The target is the ribosomal silencing factor RsfS from Bacillota.

Target sequence: MSERPLSEDKDSRELATEIAGVLVEGKAKDVTVLDVKGITLISDYFVIASGRSSTQVKALARRVLENIDTSRKVHVEGEDLGVWVLLDYGDVIVHVFRDTERAFYGLERLWGDAEKIEVRQPETN

Starting nanobody, numbered sequentially along the chain: QLQLVESGGGLVQAGGSMRLSCAASRNIRYSIVGWHRQAPGKQRELVAKILLGGTDYADSVKGRFTISRDNTKNTVYLQMNSLKVEDTAVYYCAAWDRNDPRDYWGQGTQVTVSS

The predicted pose of the binder on its target:
Amino acid sequence: MSERPLSEDKDSRELATEIAGVLVEGKAKDVTVLDVKGITLISDYFVIASGRSSTQVKALARRVLENIDTSRKVHVEGEDLGVWVLLDYGDVIVHVFRDTERAFYGLERLWGDAEKIEVRQPETN
Amino acid sequence: QLQLVESGGGLVQAGGSMRLSCAASRNIRYSIVGWHRQAPGKQRELVAKILLGGTDYADSVKGRFTISRDNTKNTVYLQMNSLKVEDTAVYYCAAWDRNDPRDYWGQGTQVTVSS
């Protein structure tokens, strides 16, 4: 088992995985983690998920904010409408879409060259 | 309110290059920004879009056009190389803001490619 640092600075991959887990537990659809270090200097990872309704999108975004502890200021956009909520944790940017808008905007094509990181599946049974 | 102003258009010979600029009145770091064009007698079409380092292009311009953003100047660029007569159009910058569901459009800039 590799040793992980115990510091205030969480590894960005670990942060992305933790956020993805919160979204999966919140029953988000199609939770995807993208490694964007080769695509942009803005962030290391994107975490993308869908909700079935604007209400669920807002709830998923709030769930991440409430369950992810970070020393960094988090920038939030789109919370009022719940069509596409963006949470910028610095090294990780979270995108929670209403399902129809995710497909309509085709935004995952924008980052189609990014490596997908495997996301733990929800427990069955 | 978001205002977008295009510049950089004009007359250019086929095979030439031109760069368009789209200056925004406020921070567009998280906005989808796109370049659209409308040729005479045709419908407006998306040419390129950019968000957070990701880009997408119409098939007709892939390999010739490059969209980019200057994070320090609230400005998005369209670099157009190997221009063809069929690229002649009015080019519009557009942006979408998550906090306001409206699309914002600039006034357009004319690009004319002569043979």
């Amino acid at each position: 088992m590799s040793e992980r640092p115990l510091s205030e600075d969480k590894d960005s991959r670990e942060l992305a995985t933790e956020i993805a887990g919160v979204l999966v537990e919140g029953k988000a659809k199609d939770v995807t983690v993208l490694d964007v270090k080769g695509i942009t200097l803005i962030s290391d990872y994107f975490v993308i998920a869908s909700g079935r309704s604007s209400t669920q999108v807002k709830a998923l975004a709030r769930r991440v904010l409430e369950n992810i502890d970070t020393s960094r200021k988090v920038h939030v956009e789109g919370e009022d409408l719940g069509v596409w909520v963006l949470l910028d944790y610095g090294d990780v940017i979270v995108h929670v879409f209403r399902d129809t808008e995710r497909a309509f905007y085709g935004l995952e094509r924008l980052w189609g060259d990014a490596e997908k990181i495997e996301v733990r599946q929800p427990e069955t049974n | 309110q978001l205002q977008l102003v295009e510049s950089g258009g004009g007359l250019v010979q086929a095979g030439g290059s031109m760069r368009l600029s789209c200056a925004a009145s406020r921070n567009i770091r998280y906005s989808i920004v796109g370049w659209h064009r409308q040729a005479p007698g045709k419908q407006r079409e998306l040419v390129a879009k950019i968000l957070l380092g990701g880009t997408d292009y119409a098939d007709s311009v892939k390999g010739r056009f490059t969209i980019s953003r200057d994070n320090t100047k609230n400005t998005v660029y369209l670099q157009m190389n190997s221009l063809k007569v069929e690229d002649t159009a009015v080019y519009y910058c557009a942006a979408w803001d998550r906090n306001d569901p409206r699309d914002y459009w600039g006034q357009g800039t004319q690009v004319t490619v002569s043979s």

Every structure and binding effect described here is predicted by computation rather than measured.

## Design 1: L51K

Is the starting nanobody improved by L51K, a substitution in CDR2?

Result: It appears not; predicted binding is far worse. Binder L51 lies against target W84, L107, L110 and W111, and its backbone hydrogen bonds to W111. With lysine there, no reliable complex is predicted. The likely cause is the cost of burying a charge among aromatic and aliphatic side chains. The starting nanobody remains the parent, meaning the best design so far and the one on which the next substitution is made.

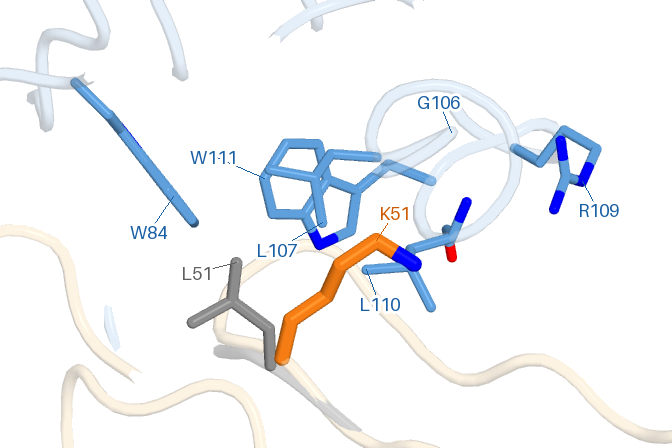
L51K laid onto the parent's pose near target W84, L107, L110 and W111, with the old side chain in gray, the new one in orange and target residues in blue. The close-ups each come from a single predicted structure, whose polar contacts are dashed; only those that persist from model to model count as bonds in the text.

## Design 2: I32Y

Is the CDR1 variant I32Y worth synthesizing if the goal is tighter binding?

Result: Probably not; predicted binding looks unchanged. Binder I32 touches target W84 and Y105, whereas the tyrosine finds no consistent partner. Binder L52 also loses contact with target I93, and binder T55 loses its backbone hydrogen bond to target L110. The contacts do not explain why these losses cost so little. The parent keeps I32.

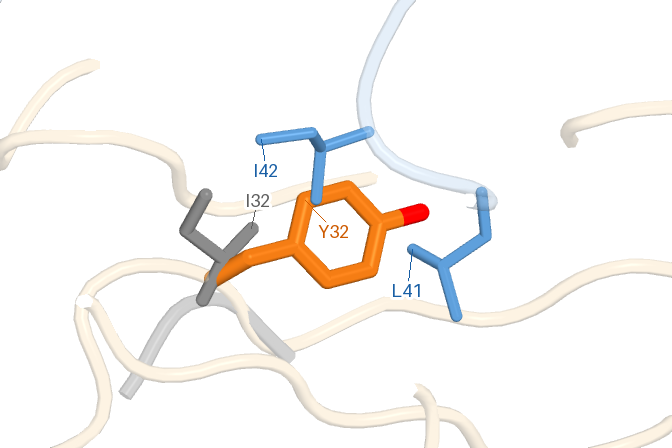
I32Y, with the parent laid onto the variant's pose and target L41 and I42 drawn.

## Design 3: D56M

Is the CDR2 variant D56M a poorer binder than the parent?

Result: No, it is predicted to be about equivalent. Binder D56 forms a salt bridge with target R109. Methionine instead rests against target R109 and L110, and binder K49 no longer sits near the like charge of R109. The added packing and reduced repulsion may offset the lost ion pair. The substitution is not carried forward.

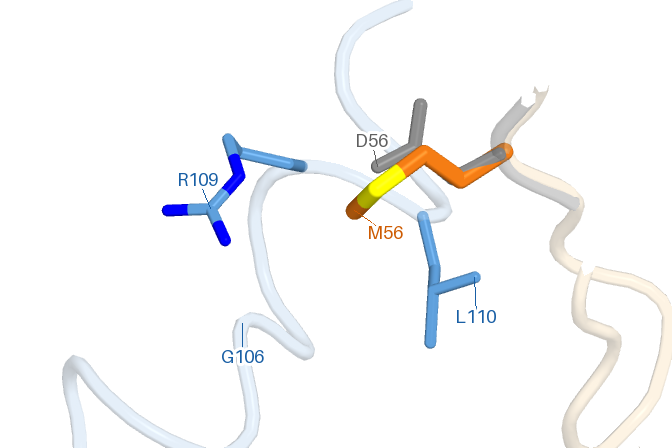
D56M beside target G106, R109 and L110.

## Design 4: G54D

How would G54D, in CDR2, change the interaction with the target?

Result: It is predicted to weaken it greatly. Binder G54 only grazes target L110 and W111, and the aspartate variant cannot be placed on the target with confidence. A plausible reading is that a short side chain holds its carboxylate against a nonpolar surface, where it sheds water and gains no partner. The parent is unchanged.

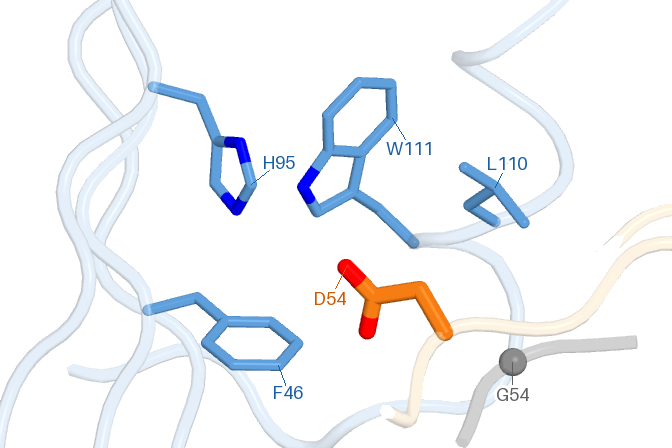
G54D with target F46, H95, L110 and W111.

## Design 5: W96F

Is the binder improved by W96F, in CDR3?

Result: It appears so; predicted binding is better. Binder W96 packs against target W84 and Y105 and hydrogen bonds to Y105. Phenylalanine keeps both aromatic neighbours but cannot make the hydrogen bond, which therefore seems dispensable. The smaller ring may fit more comfortably, though the contacts alone do not account for the gain. The W96F design becomes the parent.

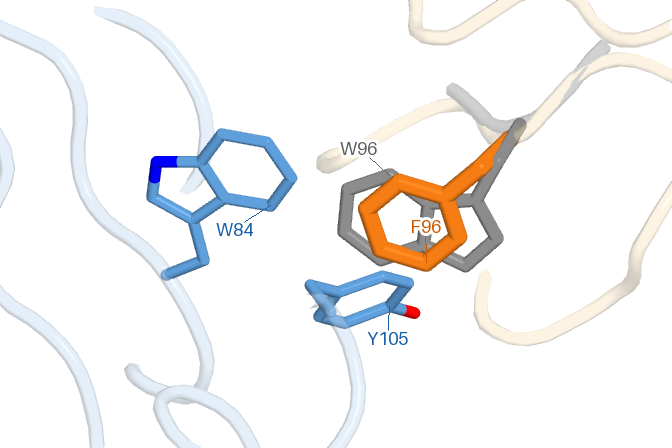
W96F next to target W84 and Y105.

## Design 6: L51V

For tighter binding, is the CDR2 variant L51V worth making?

Result: No, it is expected to bind worse. Valine still touches target W84 and L110, but lacks leucine's contacts with L107 and W111, including the backbone hydrogen bond. Elsewhere, binder T55 loses its hydrogen bond to target L110, and binder F96 comes away from target W84. Taken with L51K, this suggests that the position needs reach as well as nonpolar character. L51 stays.

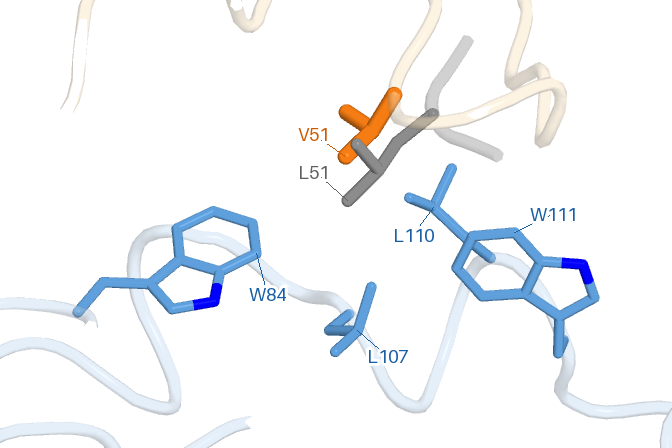
L51V among target W84, L107, L110 and W111.

## Design 7: Y30N

Does Y30N, in CDR1, make a poorer binder than the parent?

Result: Yes, a far poorer one by prediction. Binder Y30 lies across target strand residues H75, E77, L86 and D88, and hydrogen bonds to D88. The asparagine variant yields no dependable bound structure. Asparagine can form hydrogen bonds too, but it is probably too small to cover this surface and still reach the aspartate. The parent retains Y30.

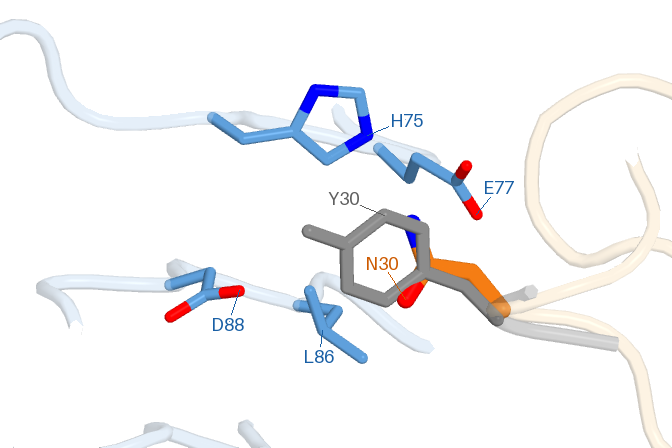
Y30N laid onto the parent's pose, with target H75, E77, L86 and D88.

## Design 8: L52R

What would L52R, in CDR2, do to the interaction?

Result: It would weaken it sharply, according to the prediction. Binder L52 sits in a hydrophobic pocket lined by target I42, F46, I93 and W111. With arginine, the model settles on no convincing arrangement of the two proteins. Its charged, strongly hydrated tip is presumably a poor match for such an oily site. The substitution is dropped.

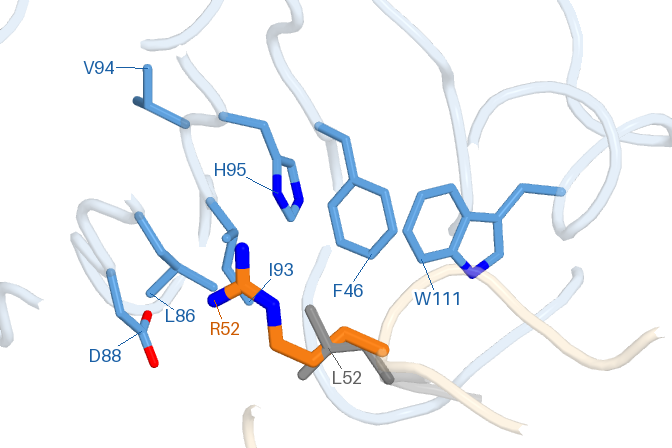
L52R laid onto the parent's pose, with target residues including F46, I93, H95 and W111.

## Design 9: L52W

Does L52W, at the same position, improve the binder?

Result: It appears not; computed binding worsens. Tryptophan keeps leucine's partners, extends to target L86 and H95, and adds a backbone hydrogen bond to target T40. Next door, however, binder L51 loses its packing against target L107 and L110 and its hydrogen bond to W111. The bulky ring seems to gain contacts at its neighbour's expense, so a substitution has to be judged across the whole interface. The parent keeps L52.

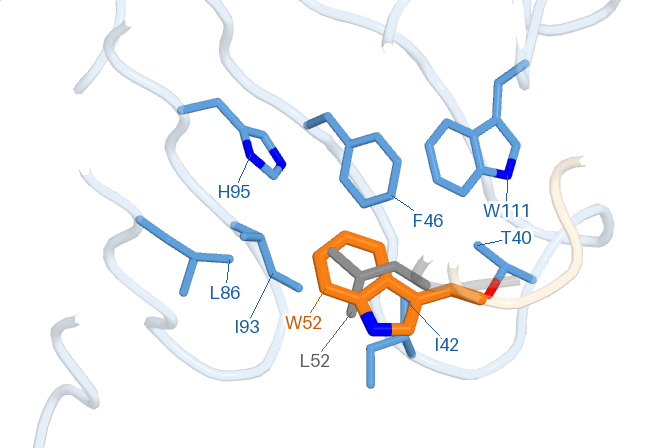
L52W with target T40, I42, F46, L86, I93, H95 and W111.

## Design 10: G54K

Is the CDR2 variant G54K worth synthesizing for tighter binding?

Result: Yes, likely so; it is predicted to bind better. Where glycine hardly meets target L110 and W111, lysine lies along both and forms a salt bridge with target D113. Its hydrocarbon stem can cover nonpolar surface while holding the charge farther out. Binder L52 also gains a backbone hydrogen bond to target T40.

These gains apparently outweigh the loss of the salt bridge from binder R29 to target D88, and of packing by binder I32 on target Y105 and binder K49 on target L110. The parent is now G54K/W96F.

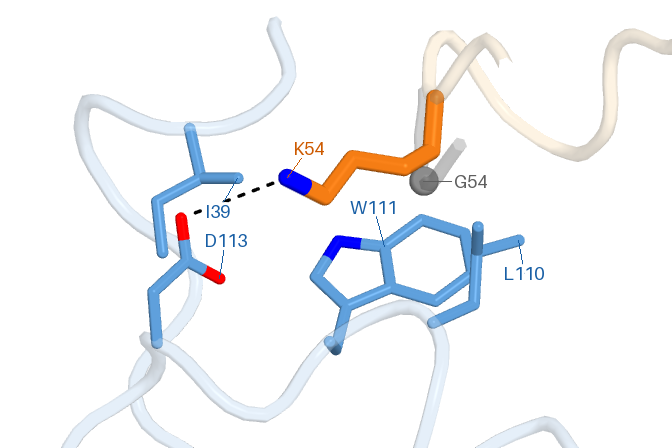
G54K with target I39, L110, W111 and D113.

## Design 11: K54R

Is the K54R variant a poorer binder than this parent?

Result: Yes, it is modelled as poorer. Arginine preserves the packing against target L110 and W111 and the salt bridge with D113, and even adds a hydrogen bond to the L110 backbone. The contacts do not explain the decline, but they suggest that a positive charge near D113 is not all that matters here. K54 stays.

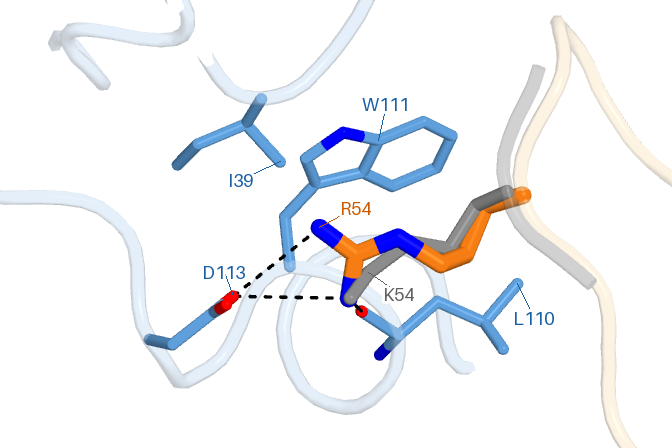
K54R beside target I39, L110, W111 and D113.

## Design 12: P101G

How would P101G, in CDR3, affect the interaction?

Result: It is predicted to strengthen it. Both proline and glycine only brush target L81, and binder L52 loses its contact with target I42, so direct contacts offer no explanation. Proline restricts the backbone while glycine frees it, which might let CDR3 settle more favorably. The substitution is kept, making the parent G54K/W96F/P101G.

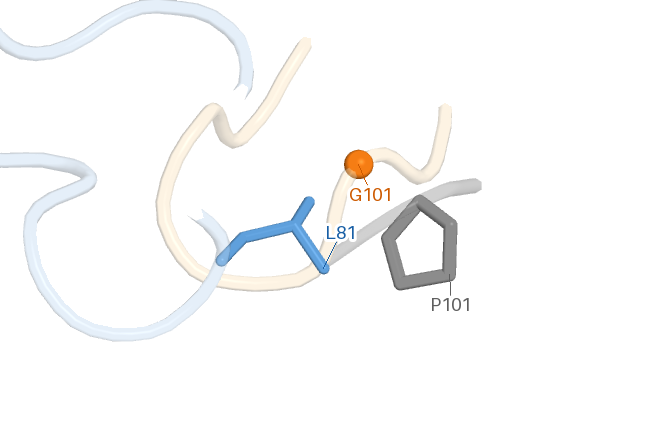
P101G near target L81.

## Design 13: K54G

Is this parent improved by K54G, which restores the starting residue in CDR2?

Result: It appears not; predicted binding falls steeply. In this parent, binder K54 touches target I39 as well as L110 and W111, and pairs with D113. Glycine leaves only a glancing contact with L110 and W111, and the nanobody shifts on the target. This agrees with design 10 and suggests that the side chain helps hold CDR2 in place. K54 is retained.

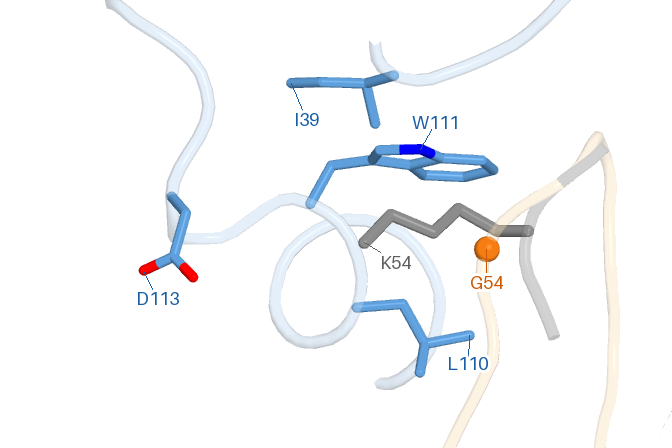
K54G with target I39, L110, W111 and D113.

## Design 14: R98P

Would the CDR3 variant R98P be worth making to tighten binding?

Result: No, it is expected to bind far worse. Binder R98 stretches over target E77, G78, W84 and L86 and forms a salt bridge with E77. Proline touches only E77 and W84 and has no charge to offer. A new hydrogen bond from binder N99 to target E77, and renewed contact between binder L52 and target I42, apparently fail to compensate. Proline may also constrain the loop. The parent keeps R98.

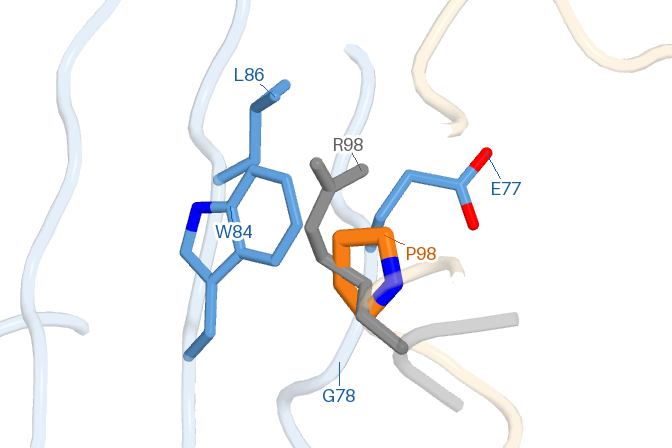
R98P against target E77, G78, W84 and L86.

## Design 15: K54L

Does K54L, in CDR2, give a poorer binder than the parent?

Result: No, the two are predicted to bind about equally. Leucine gives up the salt bridge with target D113, but keeps I39, L110 and W111 and adds T40 and F46. Binder K49 gains a hydrogen bond to the backbone of target G106 and contact with L110, while binder L51 regains target W84. Broader packing thus seems able to stand in for the ion pair. With no clear gain, the parent keeps lysine.

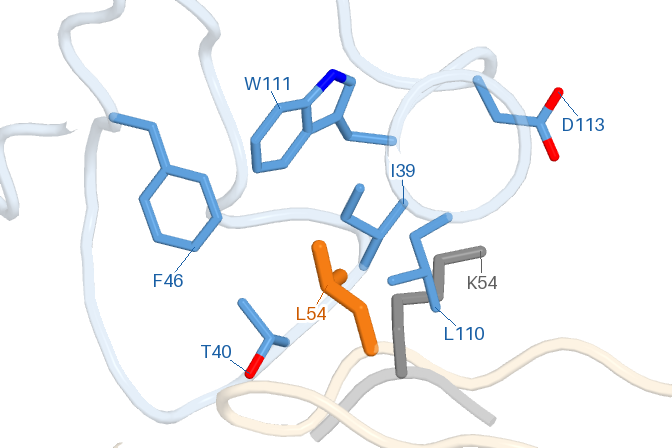
K54L among target I39, T40, F46, L110, W111 and D113.

## Design 16: Y30W

How would Y30W, in CDR1, alter the interaction?

Result: It is computed to weaken it greatly. Tryptophan still meets target H75, L86 and D88 and still hydrogen bonds to D88, but loses tyrosine's contact with E77. Binder L51 and L52 regain target W84 and I42, respectively. These modest changes do not readily explain so large a drop. With Y30N, the outcome suggests that the site prefers tyrosine's particular shape. Y30 stays.

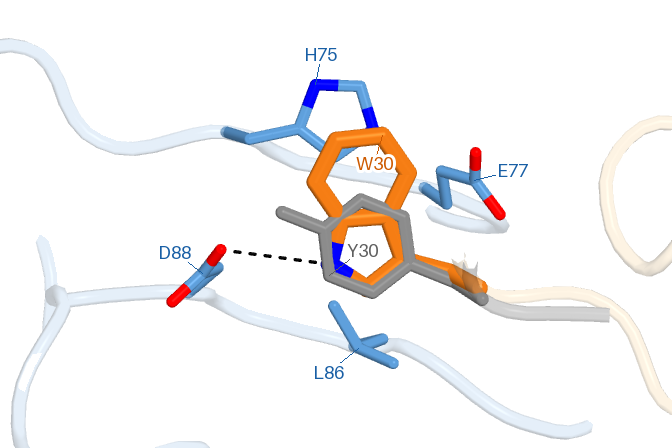
Y30W with target H75, E77, L86 and D88.

## Design 17: K54N

Does K54N, in CDR2, improve the binder?

Result: It appears not; modelled binding is far worse. Asparagine touches target L110 and W111 and hydrogen bonds to the L110 backbone, but loses both I39 and the salt bridge with D113. Added packing by binder K49, L51 and L52, on target L110, W84 and I42 respectively, does not rescue it. A short polar side chain probably supplies neither lysine's reach nor leucine's nonpolar surface. The parent is unchanged.

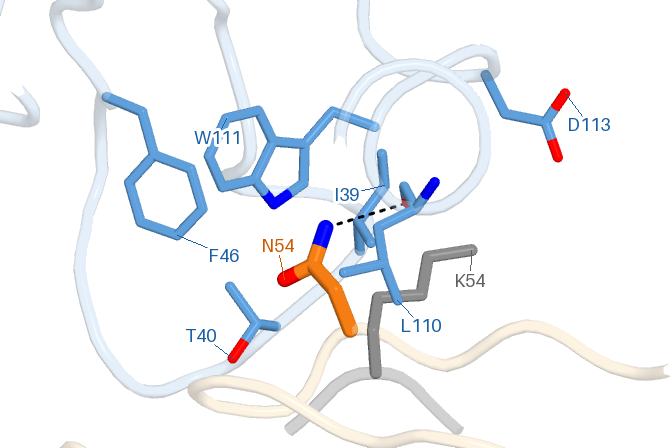
K54N with target I39, T40, F46, L110, W111 and D113.

## Design 18: L52V

If the goal is tighter binding, is the CDR2 variant L52V worth synthesizing?

Result: No, it is predicted to bind much worse. In this parent, binder L52 contacts target F46 and I93 and makes a backbone hydrogen bond to T40. The valine variant gives no trustworthy model of the complex. Valine is nonpolar but shorter and branched closer to the backbone, so it likely leaves the pocket underfilled. L52 is retained.

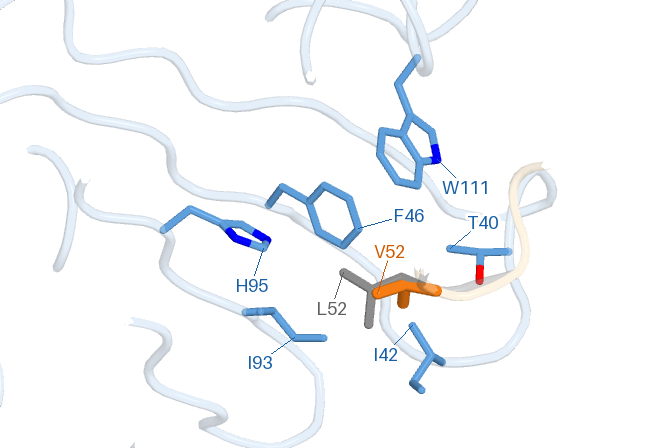
L52V with target T40, I42, F46, I93, H95 and W111.

## Design 19: R98T

Is the CDR3 variant R98T a poorer binder than the parent?

Result: Yes, it is predicted to be far poorer. Binder R98 pairs with target E77 and covers G78, W84 and L86, whereas no well-defined binding mode emerges with threonine. Since threonine fares badly without proline's rigid ring, the loss of arginine's length and charge is the likelier common cause. The parent stands.

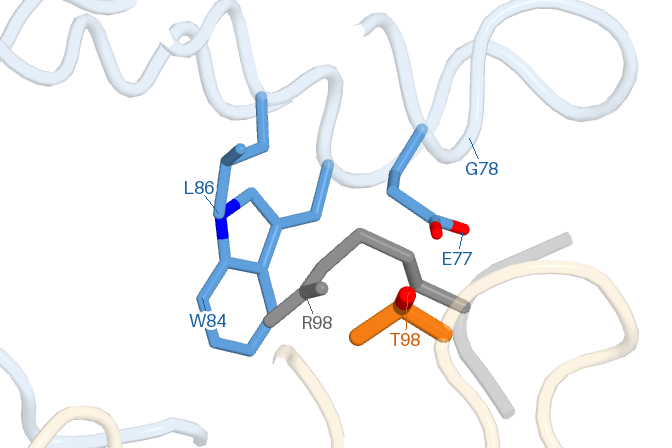
R98T near target E77, G78, W84 and L86.

## What the predictions favor

The best design of the series is G54K/W96F/P101G, which is predicted to bind far better than the starting nanobody, with a confidently modelled interface.

Its sequence: QLQLVESGGGLVQAGGSMRLSCAASRNIRYSIVGWHRQAPGKQRELVAKILLGKTDYADSVKGRFTISRDNTKNTVYLQMNSLKVEDTAVYYCAAFDRNDGRDYWGQGTQVTVSS

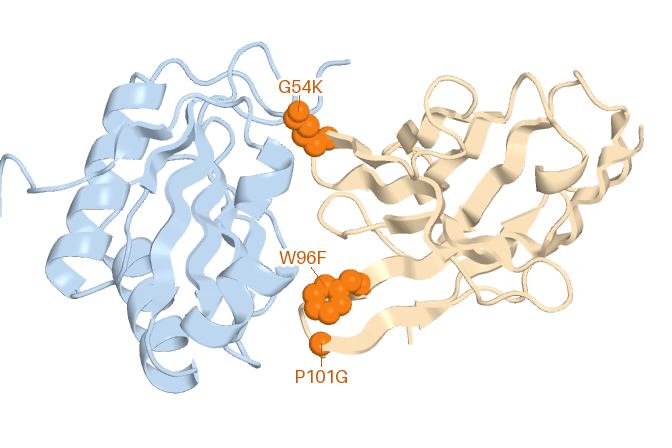
The whole G54K/W96F/P101G complex, with the target in pale blue, the binder in pale orange and the side chains that differ from the start as orange spheres.

On RsfS, the predictions favor a binder that covers the nonpolar surface around target F46, I93, L110 and W111 while engaging the acidic strand residues E77 and D88. Binder positions 30, 51, 52, 54 and 98 carry the interface. Tyrosine is preferred at 30, where it packs across the strands and hydrogen bonds to target D88, and arginine at 98, where it pairs with target E77. Leucine suits both 51 and 52. Position 54 favors a substantial hydrocarbon portion, either lysine reaching target D113 or leucine packing more widely. In CDR3, phenylalanine is favored over tryptophan at 96 and glycine over proline at 101, while I32Y and D56M elsewhere are tolerated without benefit.

The predictions argue against positive charge or the shorter valine at binder positions 51 and 52, tryptophan at 30 or 52, and small side chains at 30 or 98. At 54, they strongly disfavor glycine, aspartate and asparagine, and even arginine falls short of lysine.